The binder covers a mostly helical patch near the N-terminus of its target, a bacterial TetR-family transcriptional regulator. The surface mixes acidic and basic side chains with alanines, leucines and a valine. The binder is a nanobody (VHH), numbered sequentially along its chain rather than by an antibody scheme.

Target sequence: MERKRRSATGEQSRRAILDAALDCFSRLGWAATTIEDIRKVSGASVGSVYHHFGAKEGIAVALYIDCLRLHQESLRGRLERKHDAEAFVRTIVTHHIAWSREHPEAARYLLRMRREEAVAAAEQEIQSATGDFIREGFSRMKAHAQAGELLPLPPAVYMPLMLGPAQELLRAWANGQVELKAGIEKVLADAAWRCLRPETAPSRKVP

Starting nanobody: DVQLVESGGGLVQPGGSLRLSCAASESISRLQALAWYRQGPGEQRELVAVIFRTGNTNYADSVKGRFTISRDNAKNMVYLLMSNLRPEDTAVYYCNRGGEPPWGQGTQVTVSS

Computed backbone of the complex, before any changes:
């Protein structure tokens, strides 16, 4: 408890650097942003930046984890009472769109940085910090499939079918190519459920 | 582009207080960072205070404990409450998003004994 209080100033400085980095990366882009740009917005010293993060890449990874945790915590709250497979699938899809509208800078950051070398090089650190939520989601998906509440598919296929279309739309949106028009989340959720719901199949002898 | 217009400056005695206001032309609710900068005579512009969308704040060491930044998203306003003013706080104060152009006209604060 006492150590937690003595590090409160350090945590405030760390927080300010991350918040400033999100602003800078959003306005200037990852490649063009410098430590000085972040310092000018955060009020942090150069020494504090190096102490908390080492380098620009360290800031990028910490911010990626921060944005991902923000997204996961928001989604967890929405999924808390979604026990049925349809509600589970639809909520995951609609949340990704809704969260991106509510947190556009964080959402764009996650989408743009996912393929960057700095983030790819830190895969184990990111998994250590955020992987429990992802594993929990896979476990719930598996349970629904085993209960016959989803179309039986290879496990690796569920997430791409459910979220692939939404993620591609969001990538285009993050690049300024499309707008997130009202109602698009329902279109995507309807499509995801159609792909994953159990078949009430007619004959399999169709050509 | 969001236009930011500063007001509330003036002449004040040491130990006095002022509240600076920054009116935004558009909604500020989605802007990640809003800040006050100042430029004294012959000096470079420096960060005074920043407030983030999360509500987190940070301050220059020279003003900590004396100045308070706040934002009112409903009114599209950013404020700087300055207390216990000193002659070295004399400067033109600017409201800005990222410490980069364009800058407004600013508002002059003069602390004179």
């Amino acid at each position: 408890m006492e150590r937690k209080r003595r590090s409160a100033t350090g945590e405030q400085s760390r927080r300010a650097i991350l918040d400033a980095a999100l602003d800078c990366f959003s306005r200037l882009g990852w490649a063009a942003t410098t430590i000085e740009d972040i310092r000018k917005v955060s009020g942090a010293s150069v020494g504090s930046v190096y102490h908390h993060f080492g380098a620009k890449e360290g800031i990028a990874v910490a911010l990626y984890i921060d944005c991902l945790r923000l997204h996961q915590e928001s989604l967890r709250g929405r999924l808390e009472r979604k026990h049925d497979a349809e509600a589970f699938v639809r909520t995951i899809v609609t949340h990704h769109i809704a969260w991106s509208r509510e947190h556009p800078e964080a959402a764009r950051y996650l989408l743009r940085m996912r393929r960057e070398e700095a983030v790819a090089a830190a895969e184990q650190e990111i998994q250590s910090a955020t992987g429990d939520f992802i594993r929990e989601g896979f476990s719930r998906m598996k349970a629904h499939a085993q209960a016959g509440e989803l179309l039986p598919l290879p496990p690796a296929v569920y997430m791409p079918l459910m979220l692939g279309p939404a993620q591609e739309l969001l990538r285009a949106w993050a690049n300024g190519q499309v707008e997130l028009k009202a109602g698009i989340e329902k279109v995507l959720a309807d499509a995801a459920w159609r792909c994953l719901r159990p078949e009430t199949a007619p004959s399999r002898k169709v050509p | 582009d969001v236009q930011l217009v500063e007001s509330g400056g003036g002449l004040v005695q040491p130990g006095g207080s002022l509240r600076l206001s920054c009116a935004a032309s558009e909604s500020i609710s989605r802007l990640q960072a809003l800040a006050w900068y100042r430029q004294g005579p012959g000096e470079q512009r420096e960060l005074v205070a920043v407030i983030f969308r999360t509500g987190n704040t940070n301050y220059a060491d020279s003003v900590k404990g004396r100045f308070t930044i706040s934002r009112d998203n409903a009114k599209n306003m950013v404020y700087l409450l300055m207390s216990n003013l000193r002659p070295e706080d004399t400067a033109v104060y600017y409201c800005n998003r990222g410490g980069e152009p364009p800058w407004g006209q600013g508002t002059q604060v003069t602390v004179s004994s």

Nothing here is measured: the structures are models, and every effect on binding is a computed judgement of the modelled interface. Each variant makes substitutions in the incumbent, the best nanobody so far, and replaces it only if predicted to bind better.

## Proline at 52

Q: Binder F52, in CDR2, rests against target A16, D19 and A20. If F52P were built, would it beat the starting design?

A: Probably not; it is predicted to fall far short, with no reliable placement on the target. Proline likely cannot cover the helix as the phenyl ring does, and it also constrains the backbone.

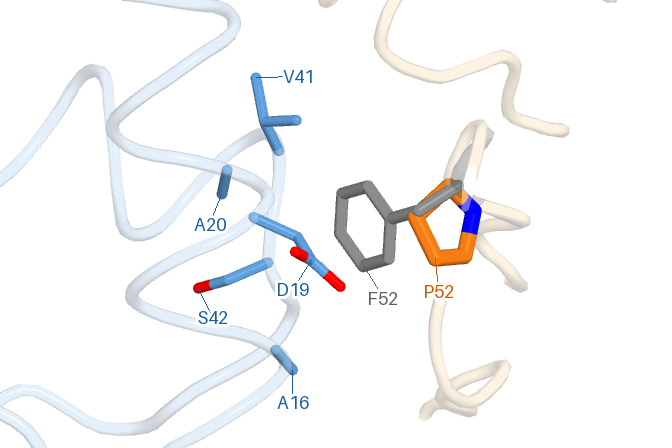
F52P overlaid on the earlier pose near target A16, D19 and A20, with the old side chain gray, the new one orange and target residues blue. The close-ups each come from a single predicted structure, whose polar contacts are dashed; the discussion ignores those that don't recur across predictions.

## Arginine at 54, valine at 97

Q: Binder T54 (CDR2) hydrogen-bonds to target D19, while binder R97 (CDR3) grazes target D23, R27 and E105. Do T54R and R97V together help binding?

A: No, predicted binding is far worse, and the model cannot settle the complex. Arginine may be too long for threonine's short hydrogen bond, but either substitution could be responsible.

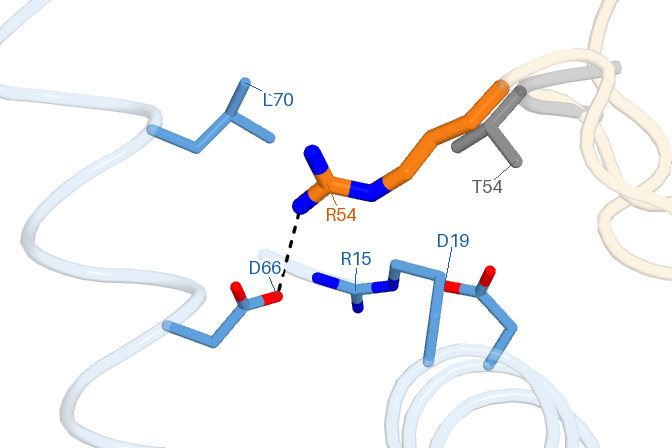
T54R with target R15 and D19.

## Lysine at 30

Q: Binder R30, in CDR1, only brushes target P104 and E105. In your view, does R30K make the nanobody stick better?

A: No, it makes predicted binding worse and leaves the docking uncertain. Lysine keeps the positive charge, and such faint contacts do not explain the loss.

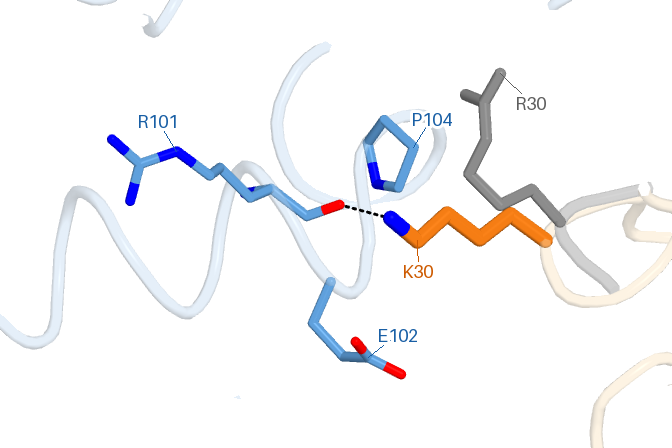
R30K with target R101, E102 and P104.

## Leucine at 97

Q: Binder R97 lies at the fringe of target D23, R27 and E105. Does R97L compromise binding?

A: Yes, severely, by prediction, and no dependable arrangement emerges. A hydrophobic side chain may suit these charged surroundings poorly. R97V could therefore have been enough to sink the earlier pair.

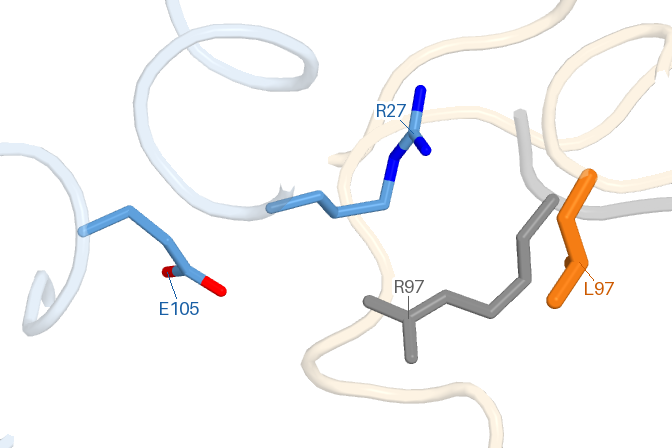
R97L with target R27 and E105.

## Serine at 32

Q: Binder Q32, in CDR1, hydrogen-bonds to the backbone of target D19 and leans on L22 and D23. Does Q32S improve the fit?

A: No, computed binding is about the same, so the starting design stays. Serine touches target D23 and hydrogen-bonds to it. Elsewhere, binder F52 reaches target V41, and binder R53 forms a salt bridge with target E105. These gains may offset the contacts lost with glutamine.

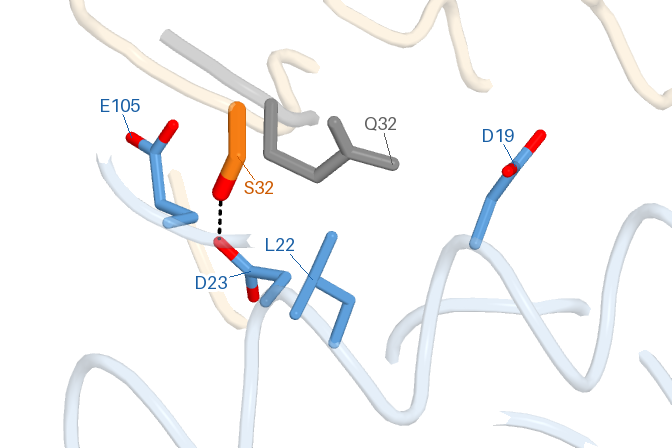
Q32S with target D19, L22, D23 and E105.

## Phenylalanine at 32, histidine at 56

Q: Binder Q32 meets target D19, L22 and D23; binder N56 (CDR2) lies against target R15 and hydrogen-bonds to D19. Would a variant with Q32F and N56H beat the incumbent?

A: Most likely yes, by a large predicted margin, and it becomes the incumbent. F32 spreads across target D19, L22, D23 and E105. H56 keeps asparagine's contacts and also presses against target D19.

Binder F52 trades target A16 for V41, binder R53 pairs with target E105, and binder T54 loses its hydrogen bond. The two rings plausibly bury more surface, though neither can be credited alone.

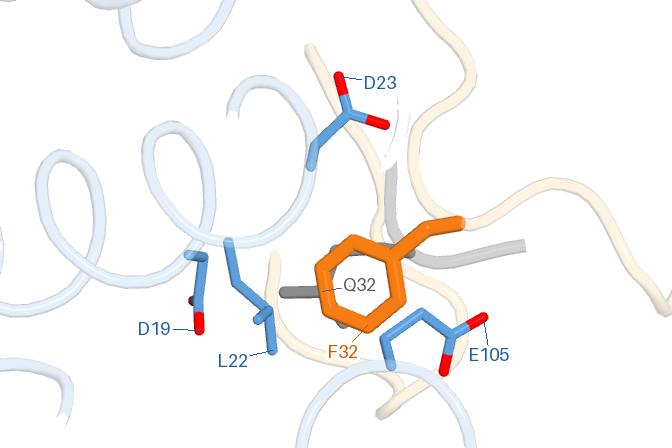
Q32F with target D19, L22, D23 and E105.

## Asparagine at 54

Q: Binder T54 now has no lasting contact with the target. Does T54N help the nanobody bind?

A: Yes, predicted binding goes up, and T54N is carried forward. N54 hydrogen-bonds to target D19. Its amide reaches a little farther than threonine's hydroxyl, which probably lets it recover the lost interaction.

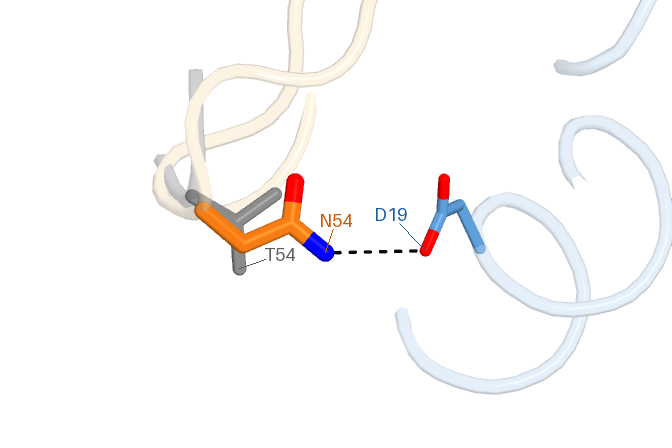
T54N with target D19.

## Glutamate at 99

Q: Binder G99, in CDR3, makes glancing contact with target K40. Would you expect G99E to tighten binding?

A: No, modelled binding is far worse, without a trustworthy pose. A nearby lysine looks inviting for glutamate, but the loop may need glycine's small size or backbone freedom.

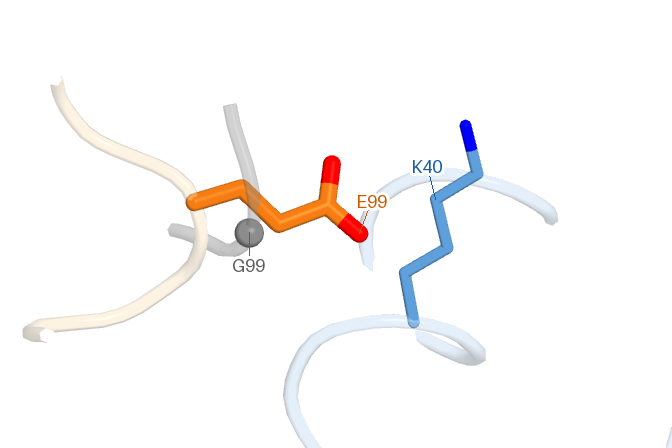
G99E with target K40.

## Histidine at 53

Q: Binder R53, in CDR2, lies against target P104 and forms a salt bridge with E105. Does R53H compromise binding?

A: Yes, predicted binding drops steeply, and the nanobody's position becomes unclear. Histidine is shorter and mostly neutral, so it is unlikely to keep the bridge. Its ring may also fit awkwardly here; this variant cannot separate those effects.

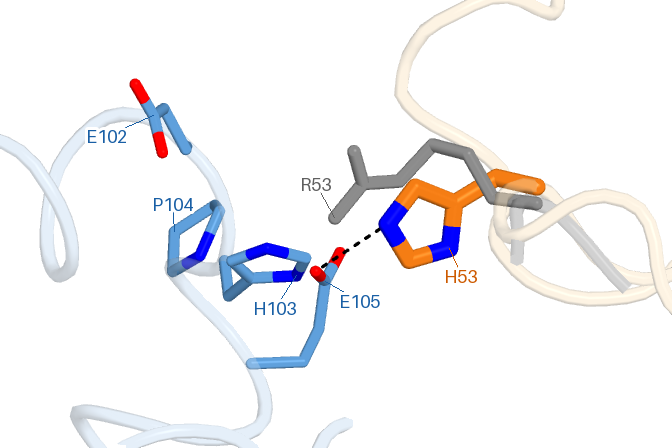
R53H with target E102, P104 and E105.

## Leucine at 52

Q: Binder F52 now covers target D19, A20 and V41. Does F52L improve complementarity?

A: No, computed binding worsens greatly, and no convincing complex forms. Leucine is still hydrophobic, which suggests that this spot needs the size or flat shape of the ring.

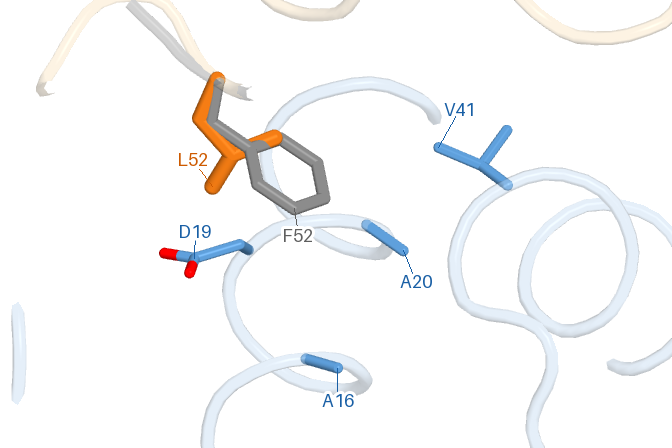
F52L overlaid on the earlier pose near target D19, A20 and V41.

## Leucines at 32 and 99

Q: Binder F32 sits against target L22, D23 and E105, and binder G99 skims target K40. Would F32L with G99L outdo the incumbent?

A: Probably not; the pair is predicted to fall far short, with the docking unresolved. Losing the ring or crowding CDR3 could each account for that.

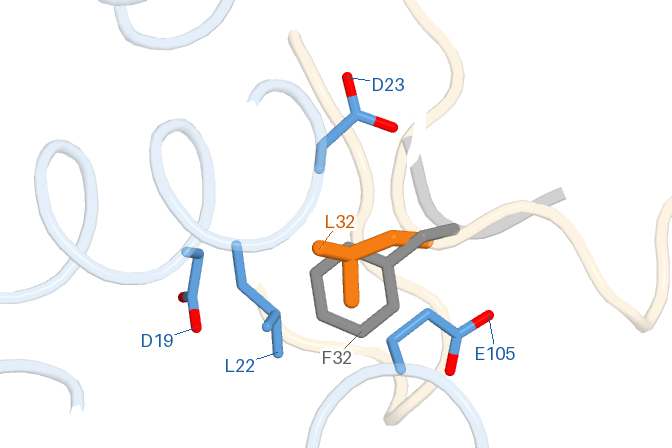
F32L overlaid on the earlier pose near target L22, D23 and E105.

## Tyrosine at 52

Q: The ring of binder F52 contacts target D19, A20 and V41. Does F52Y give better binding?

A: No, it is predicted to bind far worse and cannot be placed reliably. Tyrosine adds only a hydroxyl, so the site may lack room or a hydrogen-bond partner for it. Being aromatic is apparently not enough.

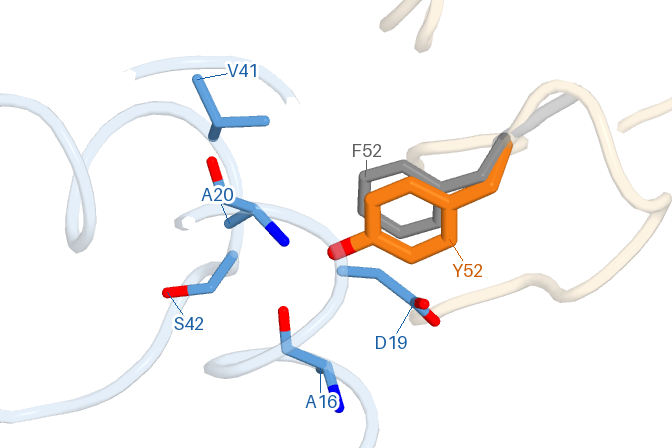
F52Y overlaid on the earlier pose near target D19, A20 and V41.

## Isoleucine at 32

Q: Binder F32 nestles against target L22, D23 and E105. Do you think F32I makes the nanobody hold on better?

A: No, it makes predicted binding far worse, although I32 touches the same residues. Binder A33 loses a backbone hydrogen bond to target D23, binder F52 leaves target V41, and binder R53 leaves target P104. Binder E100 gains a salt bridge with target K40.

Isoleucine's branching close to the backbone may shift how the nanobody sits. The same contact partners need not mean the same fit.

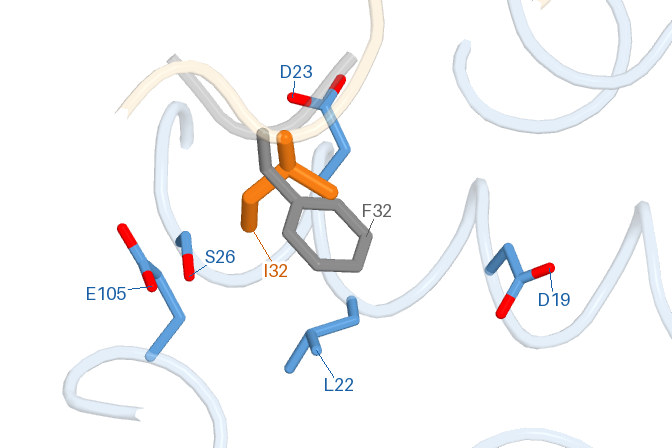
F32I with target L22, D23 and E105.

## Isoleucine at 52, lysine at 53

Q: Binder F52 meets target D19, A20 and V41, and binder R53 meets target P104 and E105. Do F52I and R53K compromise binding?

A: Yes, the predicted loss is large, and no pose stands out. Given the other results at 52, losing phenylalanine is a likely cause, but lysine's share is unknown.

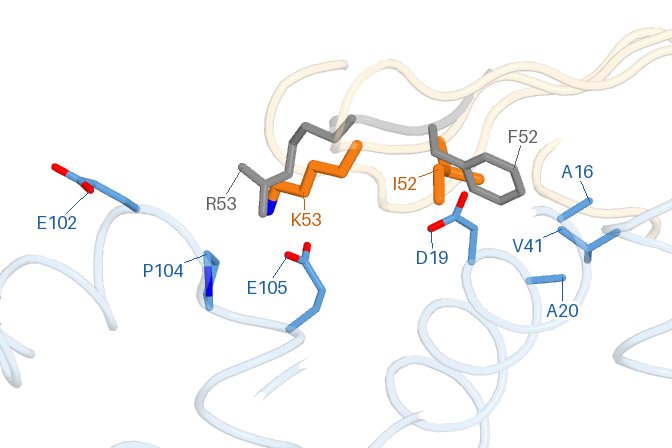
F52I and R53K overlaid on the earlier pose near target A20, V41, P104 and E105.

## Lysine at 54, proline at 98

Q: Binder N54 hydrogen-bonds to target D19; binder G98 (CDR3) lightly touches target R27, K40 and V41. Do N54K and G98P improve the fit?

A: No, modelled binding worsens sharply, and the complex is poorly defined. Lysine may overshoot target D19, or proline may distort CDR3. Neither is tested alone.

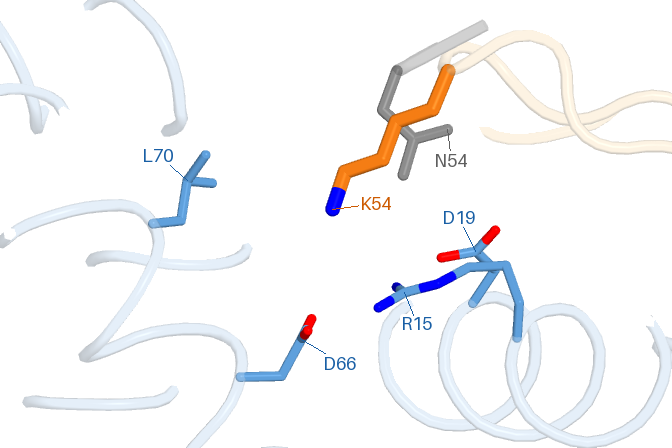
N54K with target R15 and D19.

## Leucine at 99

Q: Binder G99 sits just within reach of target K40. If G99L were built on its own, would it beat the incumbent?

A: Probably not; it is predicted to fall far behind, with no secure placement. Both a charged and a hydrophobic replacement fare badly, pointing to limited space or a backbone shape that needs glycine. G99L could also explain the earlier double-leucine result.

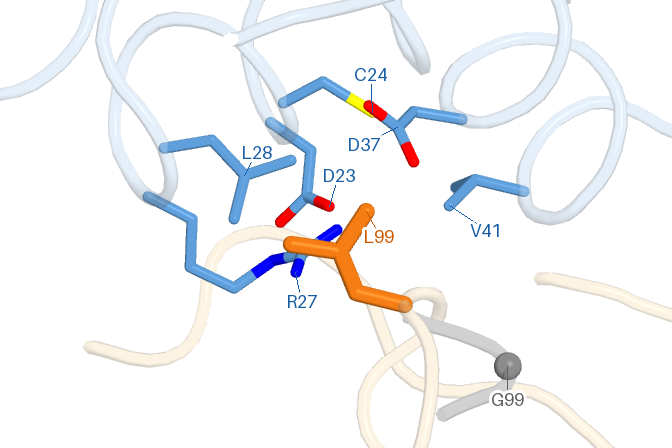
G99L overlaid on the earlier pose near target R27, L28, D37 and V41.

## Tyrosine at 52, aspartate at 97

Q: Binder F52 covers target D19, A20 and V41, while binder R97 now lies against target R27 despite their like charges. Do F52Y and R97D help binding?

A: No, predicted binding is far worse, and the docking is again doubtful. Aspartate could in principle pair with target R27, but F52Y is very damaging alone, so the effect of R97D is hidden.

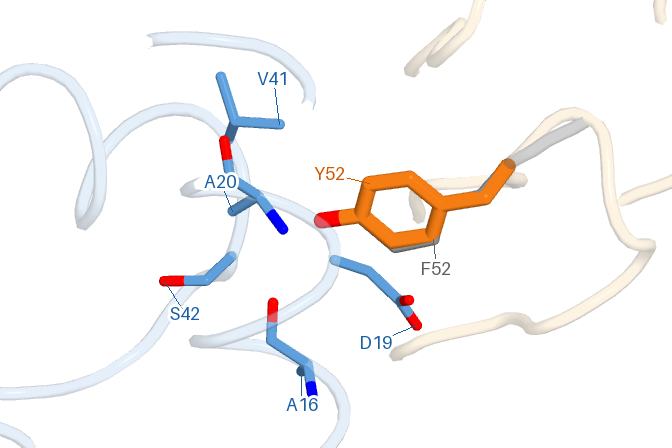
F52Y overlaid on the earlier pose near target D19, A20 and V41.

## Glycines at 30 and 53

Q: Binder R30 just grazes target E105, while binder R53 forms a salt bridge with it and touches P104. Would you expect R30G with R53G to make the nanobody stick better?

A: Yes, it improves predicted binding, and both are kept. G30 remains marginally in touch with target E105, and G53 makes no consistent contact. The contacts do not explain the gain, and neither substitution is isolated.

Perhaps shedding bulk lets the loops settle. The salt bridge is dispensable in this pair, so its loss alone may not explain R53H.

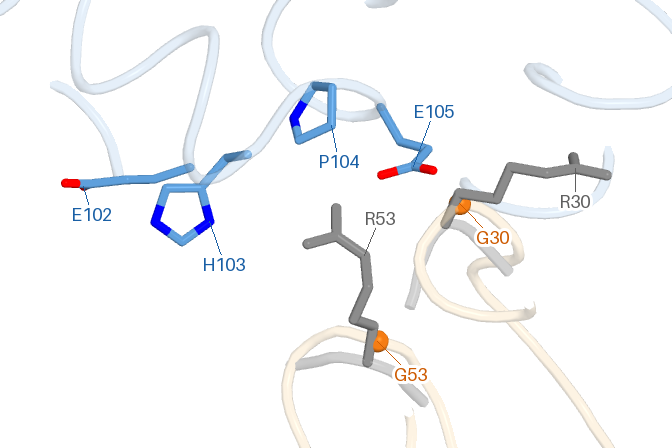
R53G and R30G with target E102, P104 and E105.

## The resulting design

This variant is the overall best, carrying R30G, Q32F, R53G, T54N and N56H. It is predicted to bind far better than the start, and its interface is modelled with confidence.

Final nanobody: DVQLVESGGGLVQPGGSLRLSCAASESISGLFALAWYRQGPGEQRELVAVIFGNGHTNYADSVKGRFTISRDNAKNMVYLLMSNLRPEDTAVYYCNRGGEPPWGQGTQVTVSS

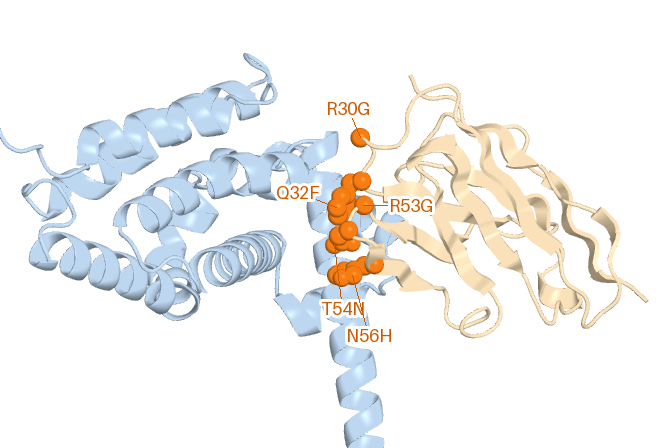
The final complex, with the target pale blue, the binder pale orange and side chains that differ from the start as orange spheres.

## What this target wants

The predictions favor two phenylalanines on the binder: F52 over target D19, A20 and V41, and F32 against target L22, D23 and E105. They also favor compact hydrogen-bonding side chains, binder N54 and H56, converging on target D19.

Around this core, binder T57 and N58 hydrogen-bond to target Q12, and binder N58 and Y37 to the backbones of target S42 and K40, respectively. Binder A33 touches target D23, and binder E100 pairs with target R27. These positions are never varied, so their importance is untested.

The predictions favor keeping binder R97 and G99, and glycines at binder 30 and 53 as a pair. They argue against proline, leucine or tyrosine at 52, isoleucine at 32, leucine at 97, glutamate or leucine at 99, lysine at 30 and histidine at 53. Long basic side chains at 54 and proline at 98 are suspect, though they appear only alongside other substitutions.